Shaping a helical minibinder against FolD

The target is bifunctional protein FolD from Eubacteriales Family XIII. Incertae Sedis: MHTLLKGAPVRDAIDRDIISRVDSLKKSGNVPKIATFRIGEDDGEKYYEGAIIKRAAKYGIECESVVLEEEVAQEAAEKELARLNGDDATCGIIMLMPFPKTIDSERMRSLLSPAKDIDAITDASYAKLFADDPDAFYACTAESCMEILKFYGVELKGKQVTIIGRSMRVGKPLMLMMMNANATVTVCHTRTTDENLKEACERADVVVLATGQIESYSPELFHDNQVIIDVGTGTGKDGKLAGDFDSGALDKPGMPSSLNYSPVPGGVGTVTTALLLRNIVKAAELGK

The starting design is a 64-residue minibinder: MKLSLKELKQALKELYKEYEKKVEFLKKVIEKSTDELAKERSWQYLFEMYEELEEEEKKYEKKR

The target site combines helical surfaces bearing Arg11, Tyr47, Tyr48 and Thr270, loops bearing Asp119, Arg169 and Pro265, and strand residues such as Met95 and Leu241. All structures and effects on binding described here come from computation rather than experiment.

The first variant combines Phe47→Ile and Tyr50→Trp in the binder's second helix, and is predicted to benefit binding. The starting design has no reliable placement on the target, whereas now Ile47 rests against the target's Thr233 and Gly269, and Trp50 against its Pro265 and Gly266. A compact aliphatic group and a broad ring plausibly suit this surface, where glycines leave the backbone exposed, though their contributions cannot be separated. Both are carried forward.

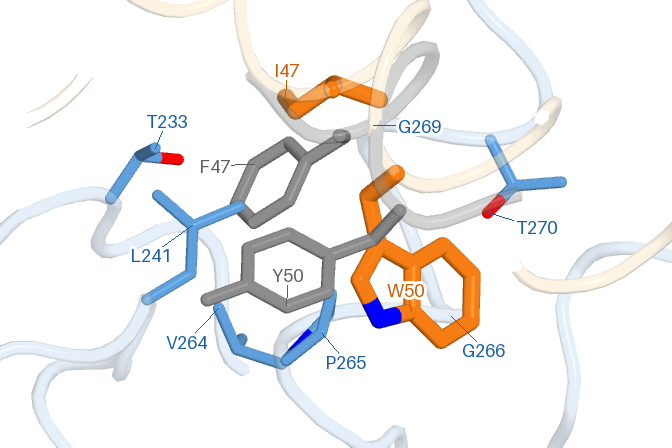
Phe47→Ile and Tyr50→Trp near the target's Thr233, Pro265, Gly266 and Gly269, with old side chains gray, new ones orange and target residues blue. Only one of the repeated predictions is pictured each time, with dashes for its possible hydrogen bonds; the text follows the consensus of the predictions, so the two can differ.

With Gln44→Gly and Glu51→Lys in place, the binder is predicted to underperform the best design so far, and its pose becomes uncertain. Gln44 had touched the target's Tyr48 and hydrogen-bonded to Thr272, Thr273 and the Gly269 backbone, while Glu51 had paired with the target's Arg11 and hydrogen-bonded to Thr270. Glycine removes a side chain and lysine reverses a charge, so either could be responsible.

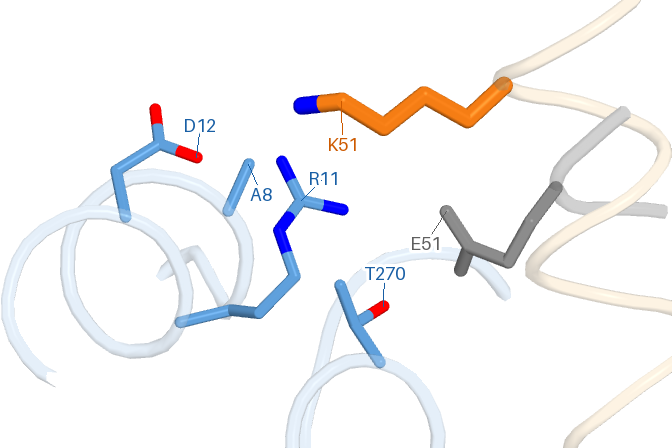
Glu51→Lys beside the target's Arg11, Asp12 and Thr270.

The computed effect of Arg41→Tyr with Gln44→Asn is strongly unfavorable, again leaving no dependable pose. Arg41 had lain against the target's Ile94, hydrogen-bonded to the Met95 backbone and formed a salt bridge with Asp119. Tyrosine lacks that charge, and asparagine may be too short for the hydrogen bonds of Gln44.

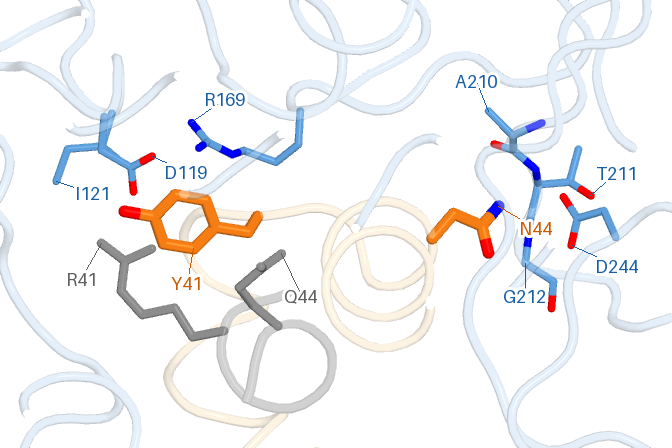
Arg41→Tyr and Gln44→Asn laid onto the earlier design's pose, with the target's Asp119, Ile121 and Arg169.

Glu40→Leu together with Glu55→Phe is expected to make the binder less potent. Glu40 had a salt bridge to the target's Arg169 and a hydrogen bond to Thr141, neither of which leucine can make. Glu55 had no consistent partner, which casts suspicion on position 40, but the variant has no settled pose to inspect.

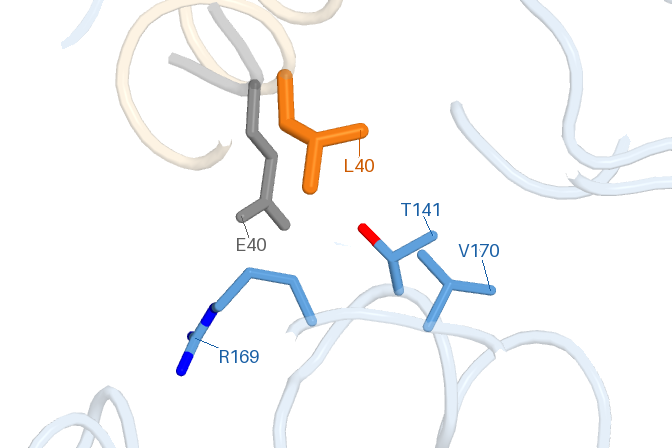
Glu40→Leu near the target's Thr141, Arg169 and Val170.

As far as predicted binding goes, Glu40→Gln is neutral. The amide keeps the hydrogen bond to the target's Thr141 and replaces the Arg169 salt bridge with a hydrogen bond, while the binder's Arg41 gains contact with the target's Tyr48. Polar contacts seem able to stand in for the charge here, but with nothing gained, Glu40 stays.

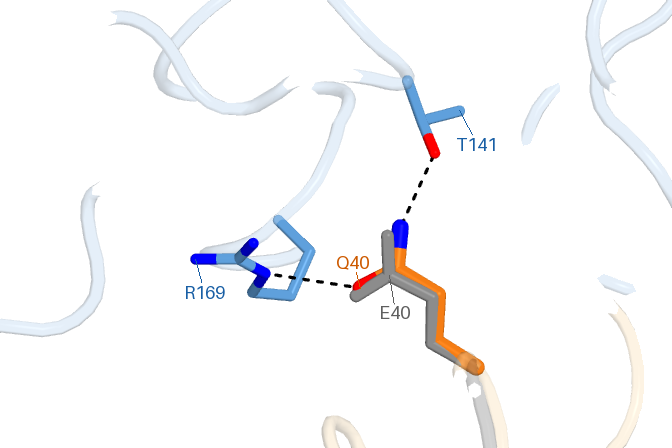
Glu40→Gln with the target's Thr141 and Arg169.

With Glu48→Asp, the modelled binder far outbinds the best design so far. The shorter acid keeps its hydrogen bond to the target's Thr273 but stops pressing on Tyr48 and Ala51. On the binder's first helix, Lys22 and Phe25 now reach the target's Tyr47, and Phe25 also meets Asp43. Meanwhile the binder's Leu37 loosens from the target's Met97 and Ile121, and Glu40 loses its bond to Thr141. My inference is that removing a methylene lets the binder reseat and engage its first helix more fully. Asp48 is kept.

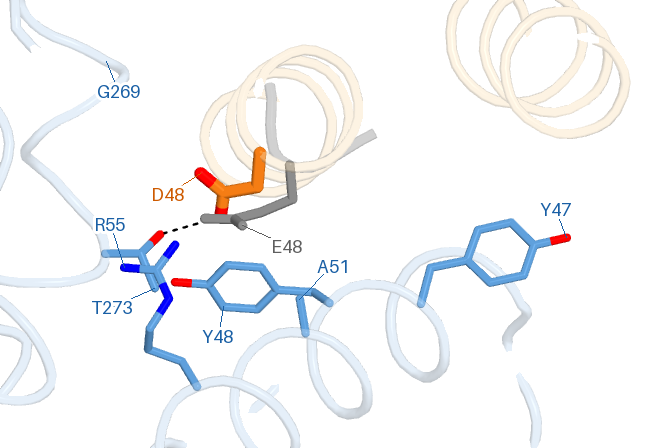
Glu48→Asp among the target's Tyr48, Ala51 and Thr273.

Leu26→Arg with Ile47→Val has a strongly unfavorable predicted effect, and the binder no longer docks convincingly. Leu26 had leaned on the target's Tyr47, and Ile47 on Thr233 and Gly269. Arginine brings charge into a nonpolar contact and valine trims another, so both are plausible causes.

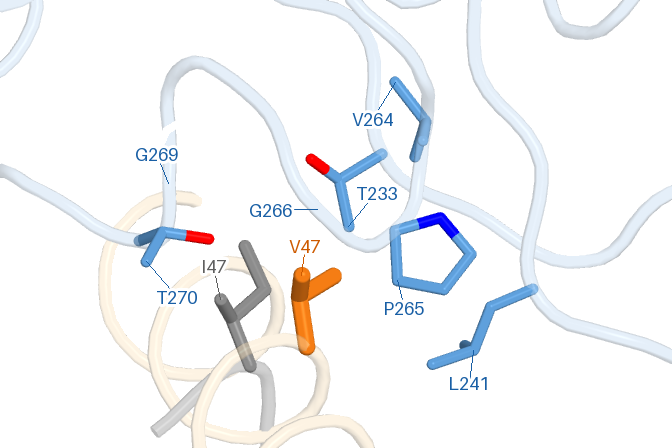
Ile47→Val near the target's Thr233 and Gly269.

Arg41→Tyr, now on its own, is expected to leave the binder far less potent. Arginine had lain against the target's Tyr48 while bonding to the Met95 backbone and Asp119; with tyrosine, no clear pose emerges. This mutation alone is thus enough for a large loss, probably because a neutral ring cannot replace a long, flexible cation reaching for an acid.

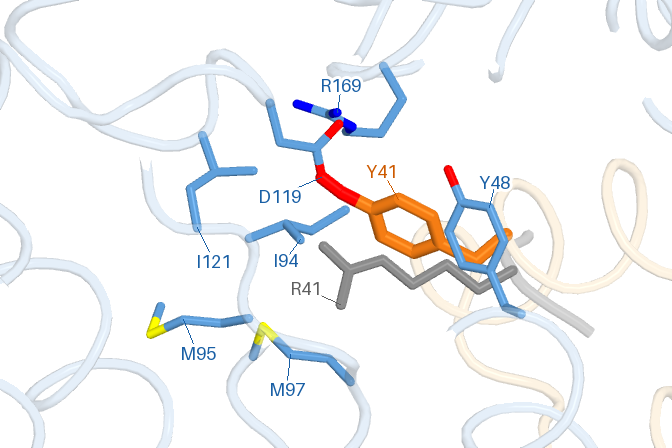
Arg41→Tyr amid the target's Tyr48, Met95 and Asp119.

For predicted binding, Phe25→Lys is highly detrimental. Phenylalanine had covered the target's Asp43 and Tyr47; lysine makes a salt bridge with Asp43 but leaves Tyr47. Elsewhere the binder's Leu37 and Ala38 pick up contacts, but its Tyr45 loses the target's Ala51 and its Arg41 comes close to the like-charged Arg169. The new ion pair is apparently poor compensation for an aromatic ring.

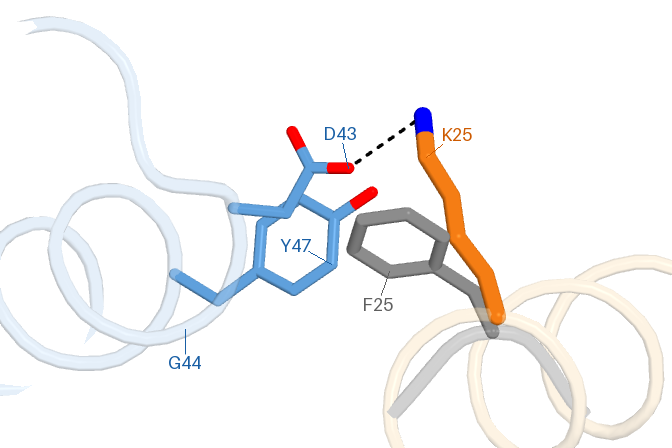
Phe25→Lys beside the target's Asp43, Gly44 and Tyr47.

Carrying Gln44→Leu and Leu46→Pro, the binder is predicted to fall far short of the best design so far, with no trustworthy pose. Leucine cannot reproduce the hydrogen bond from Gln44 to the target's Gly269 backbone. Leu46 had only grazed the target's Leu241, but a proline there could disrupt the binder's second helix.

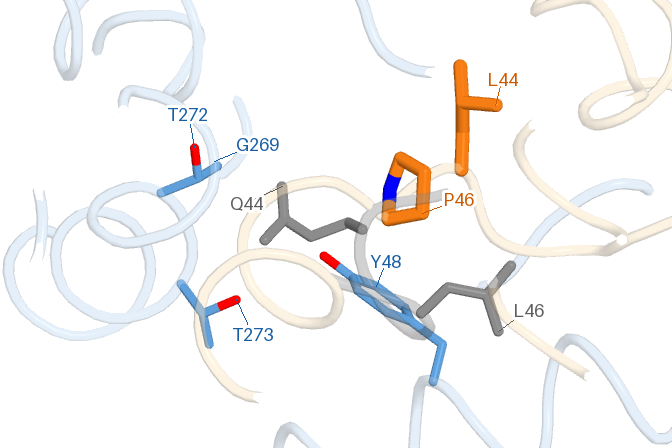
Gln44→Leu and Leu46→Pro laid onto the earlier design's pose, with the target's Tyr48, Gly269, Thr272 and Thr273.

Glu40→Gln, tried again with Asp48 present, has an unfavorable computed effect. Glu40 had packed and paired with the target's Arg169, whereas glutamine only brushes Thr141, Arg169 and Val170. The hydrogen bonds that seemed to compensate earlier are absent, so tolerance for this mutation appears to depend on how the binder sits.

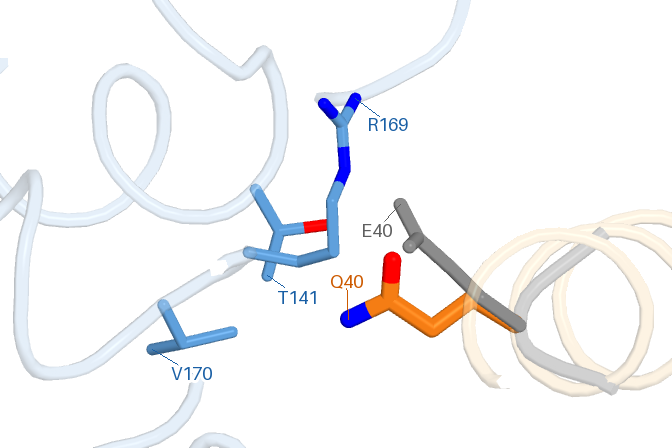
Glu40→Gln near the target's Thr141, Arg169 and Val170.

Glu40→Gln combined with Arg41→Phe is expected to make the binder much less potent, and its placement is unresolved. The neighboring salt bridges to the target's Arg169 and Asp119 both become impossible, and phenylalanine has no side-chain donor for the Met95 backbone. The drop exceeds that from Gln40 alone, again pointing to Arg41.

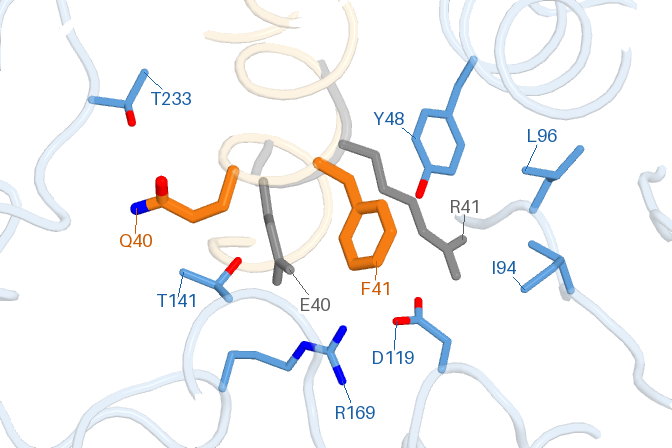
Arg41→Phe and Glu40→Gln laid onto the earlier design's pose, with the target's Tyr48, Asp119 and Arg169.

Leu37→Ile with Glu51→Asp is beneficial for predicted binding. Where leucine had only skimmed the target, isoleucine nestles against Met97, Ile121 and Arg169. Asp51 keeps its packing and hydrogen bond with the target's Thr270 but gives up the Arg11 salt bridge. There are other costs: the binder's Asp35 and Trp50 lose the target's Pro98 and Gly266, respectively, and Glu40 sits near the like-charged Asp119. Snugger packing at position 37 may outweigh these, though neither mutation is tested alone. Both are carried forward.

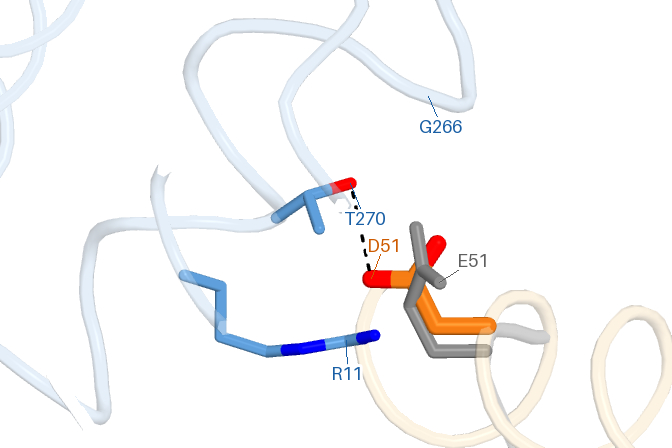
Glu51→Asp with the target's Arg11, Gly266 and Thr270.

With Phe25→Lys and Arg41→Tyr together, the binder is predicted to lag far behind the best design so far. Lys25 keeps contact with the target's Asp43 and Tyr47, adding a salt bridge and a hydrogen bond. Tyr41 packs against the target's Tyr48, Leu96 and Met97 and hydrogen-bonds to Asp119 and the Met95 backbone. However, the Asp119 salt bridge is gone, as are the binder's Lys27 bond to Thr235 and its Ile37 contact with Ile121. The contacts alone hardly explain so large a loss, but each mutation also fared badly by itself.

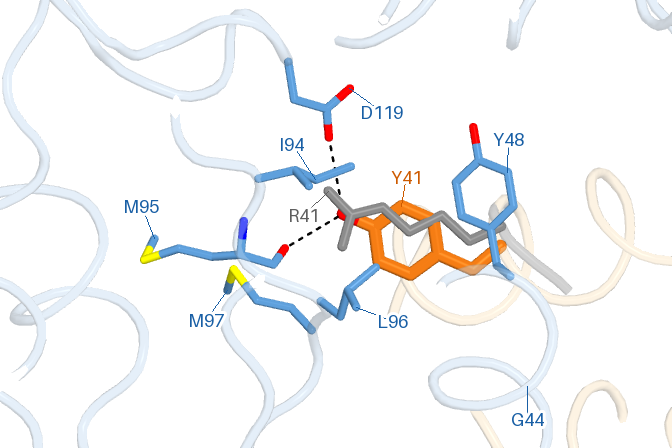
Arg41→Tyr among the target's Tyr48, Met95, Leu96, Met97 and Asp119.

The best design overall carries Ile37, Ile47, Asp48, Trp50 and Asp51, has a confidently modelled interface, and is predicted to bind far better than the start: MKLSLKELKQALKELYKEYEKKVEFLKKVIEKSTDEIAKERSWQYLIDMWDELEEEEKKYEKKR

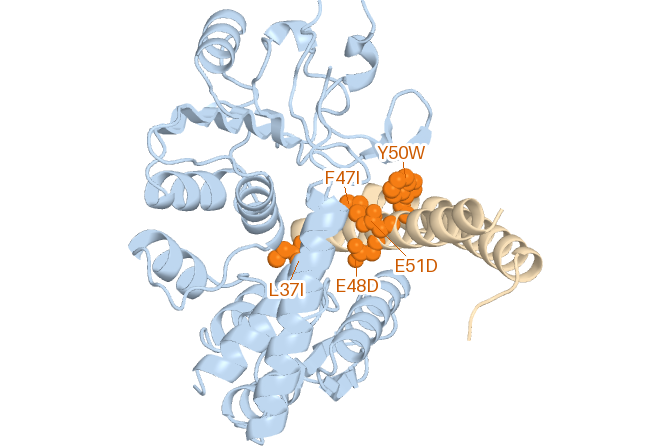
The final complex, with the target pale blue, the binder pale orange and side chains that differ from the start as orange spheres.

The predictions favor a binder whose second helix carries most of the interface. They prefer arginine at binder position 41 for the target's Asp119 and Met95 backbone, glutamate at 40 for Arg169, and a short acid at 48 for Thr273. On the first helix, they favor an aromatic ring at 25 against the target's Tyr47, with Leu26 alongside. Support from paired mutations is less direct for isoleucine at 37 against the target's Met97 and Ile121, glutamine at 44 for the Gly269 backbone, isoleucine at 47 against Thr233, tryptophan at 50 against Leu241 and Pro265, and an acid at 51 for Thr270. They argue against an aromatic residue at 41, lysine at 25 and loss of the charge at 40, and more tentatively against positive charge at 26 or 51 and glycine or proline within the second helix.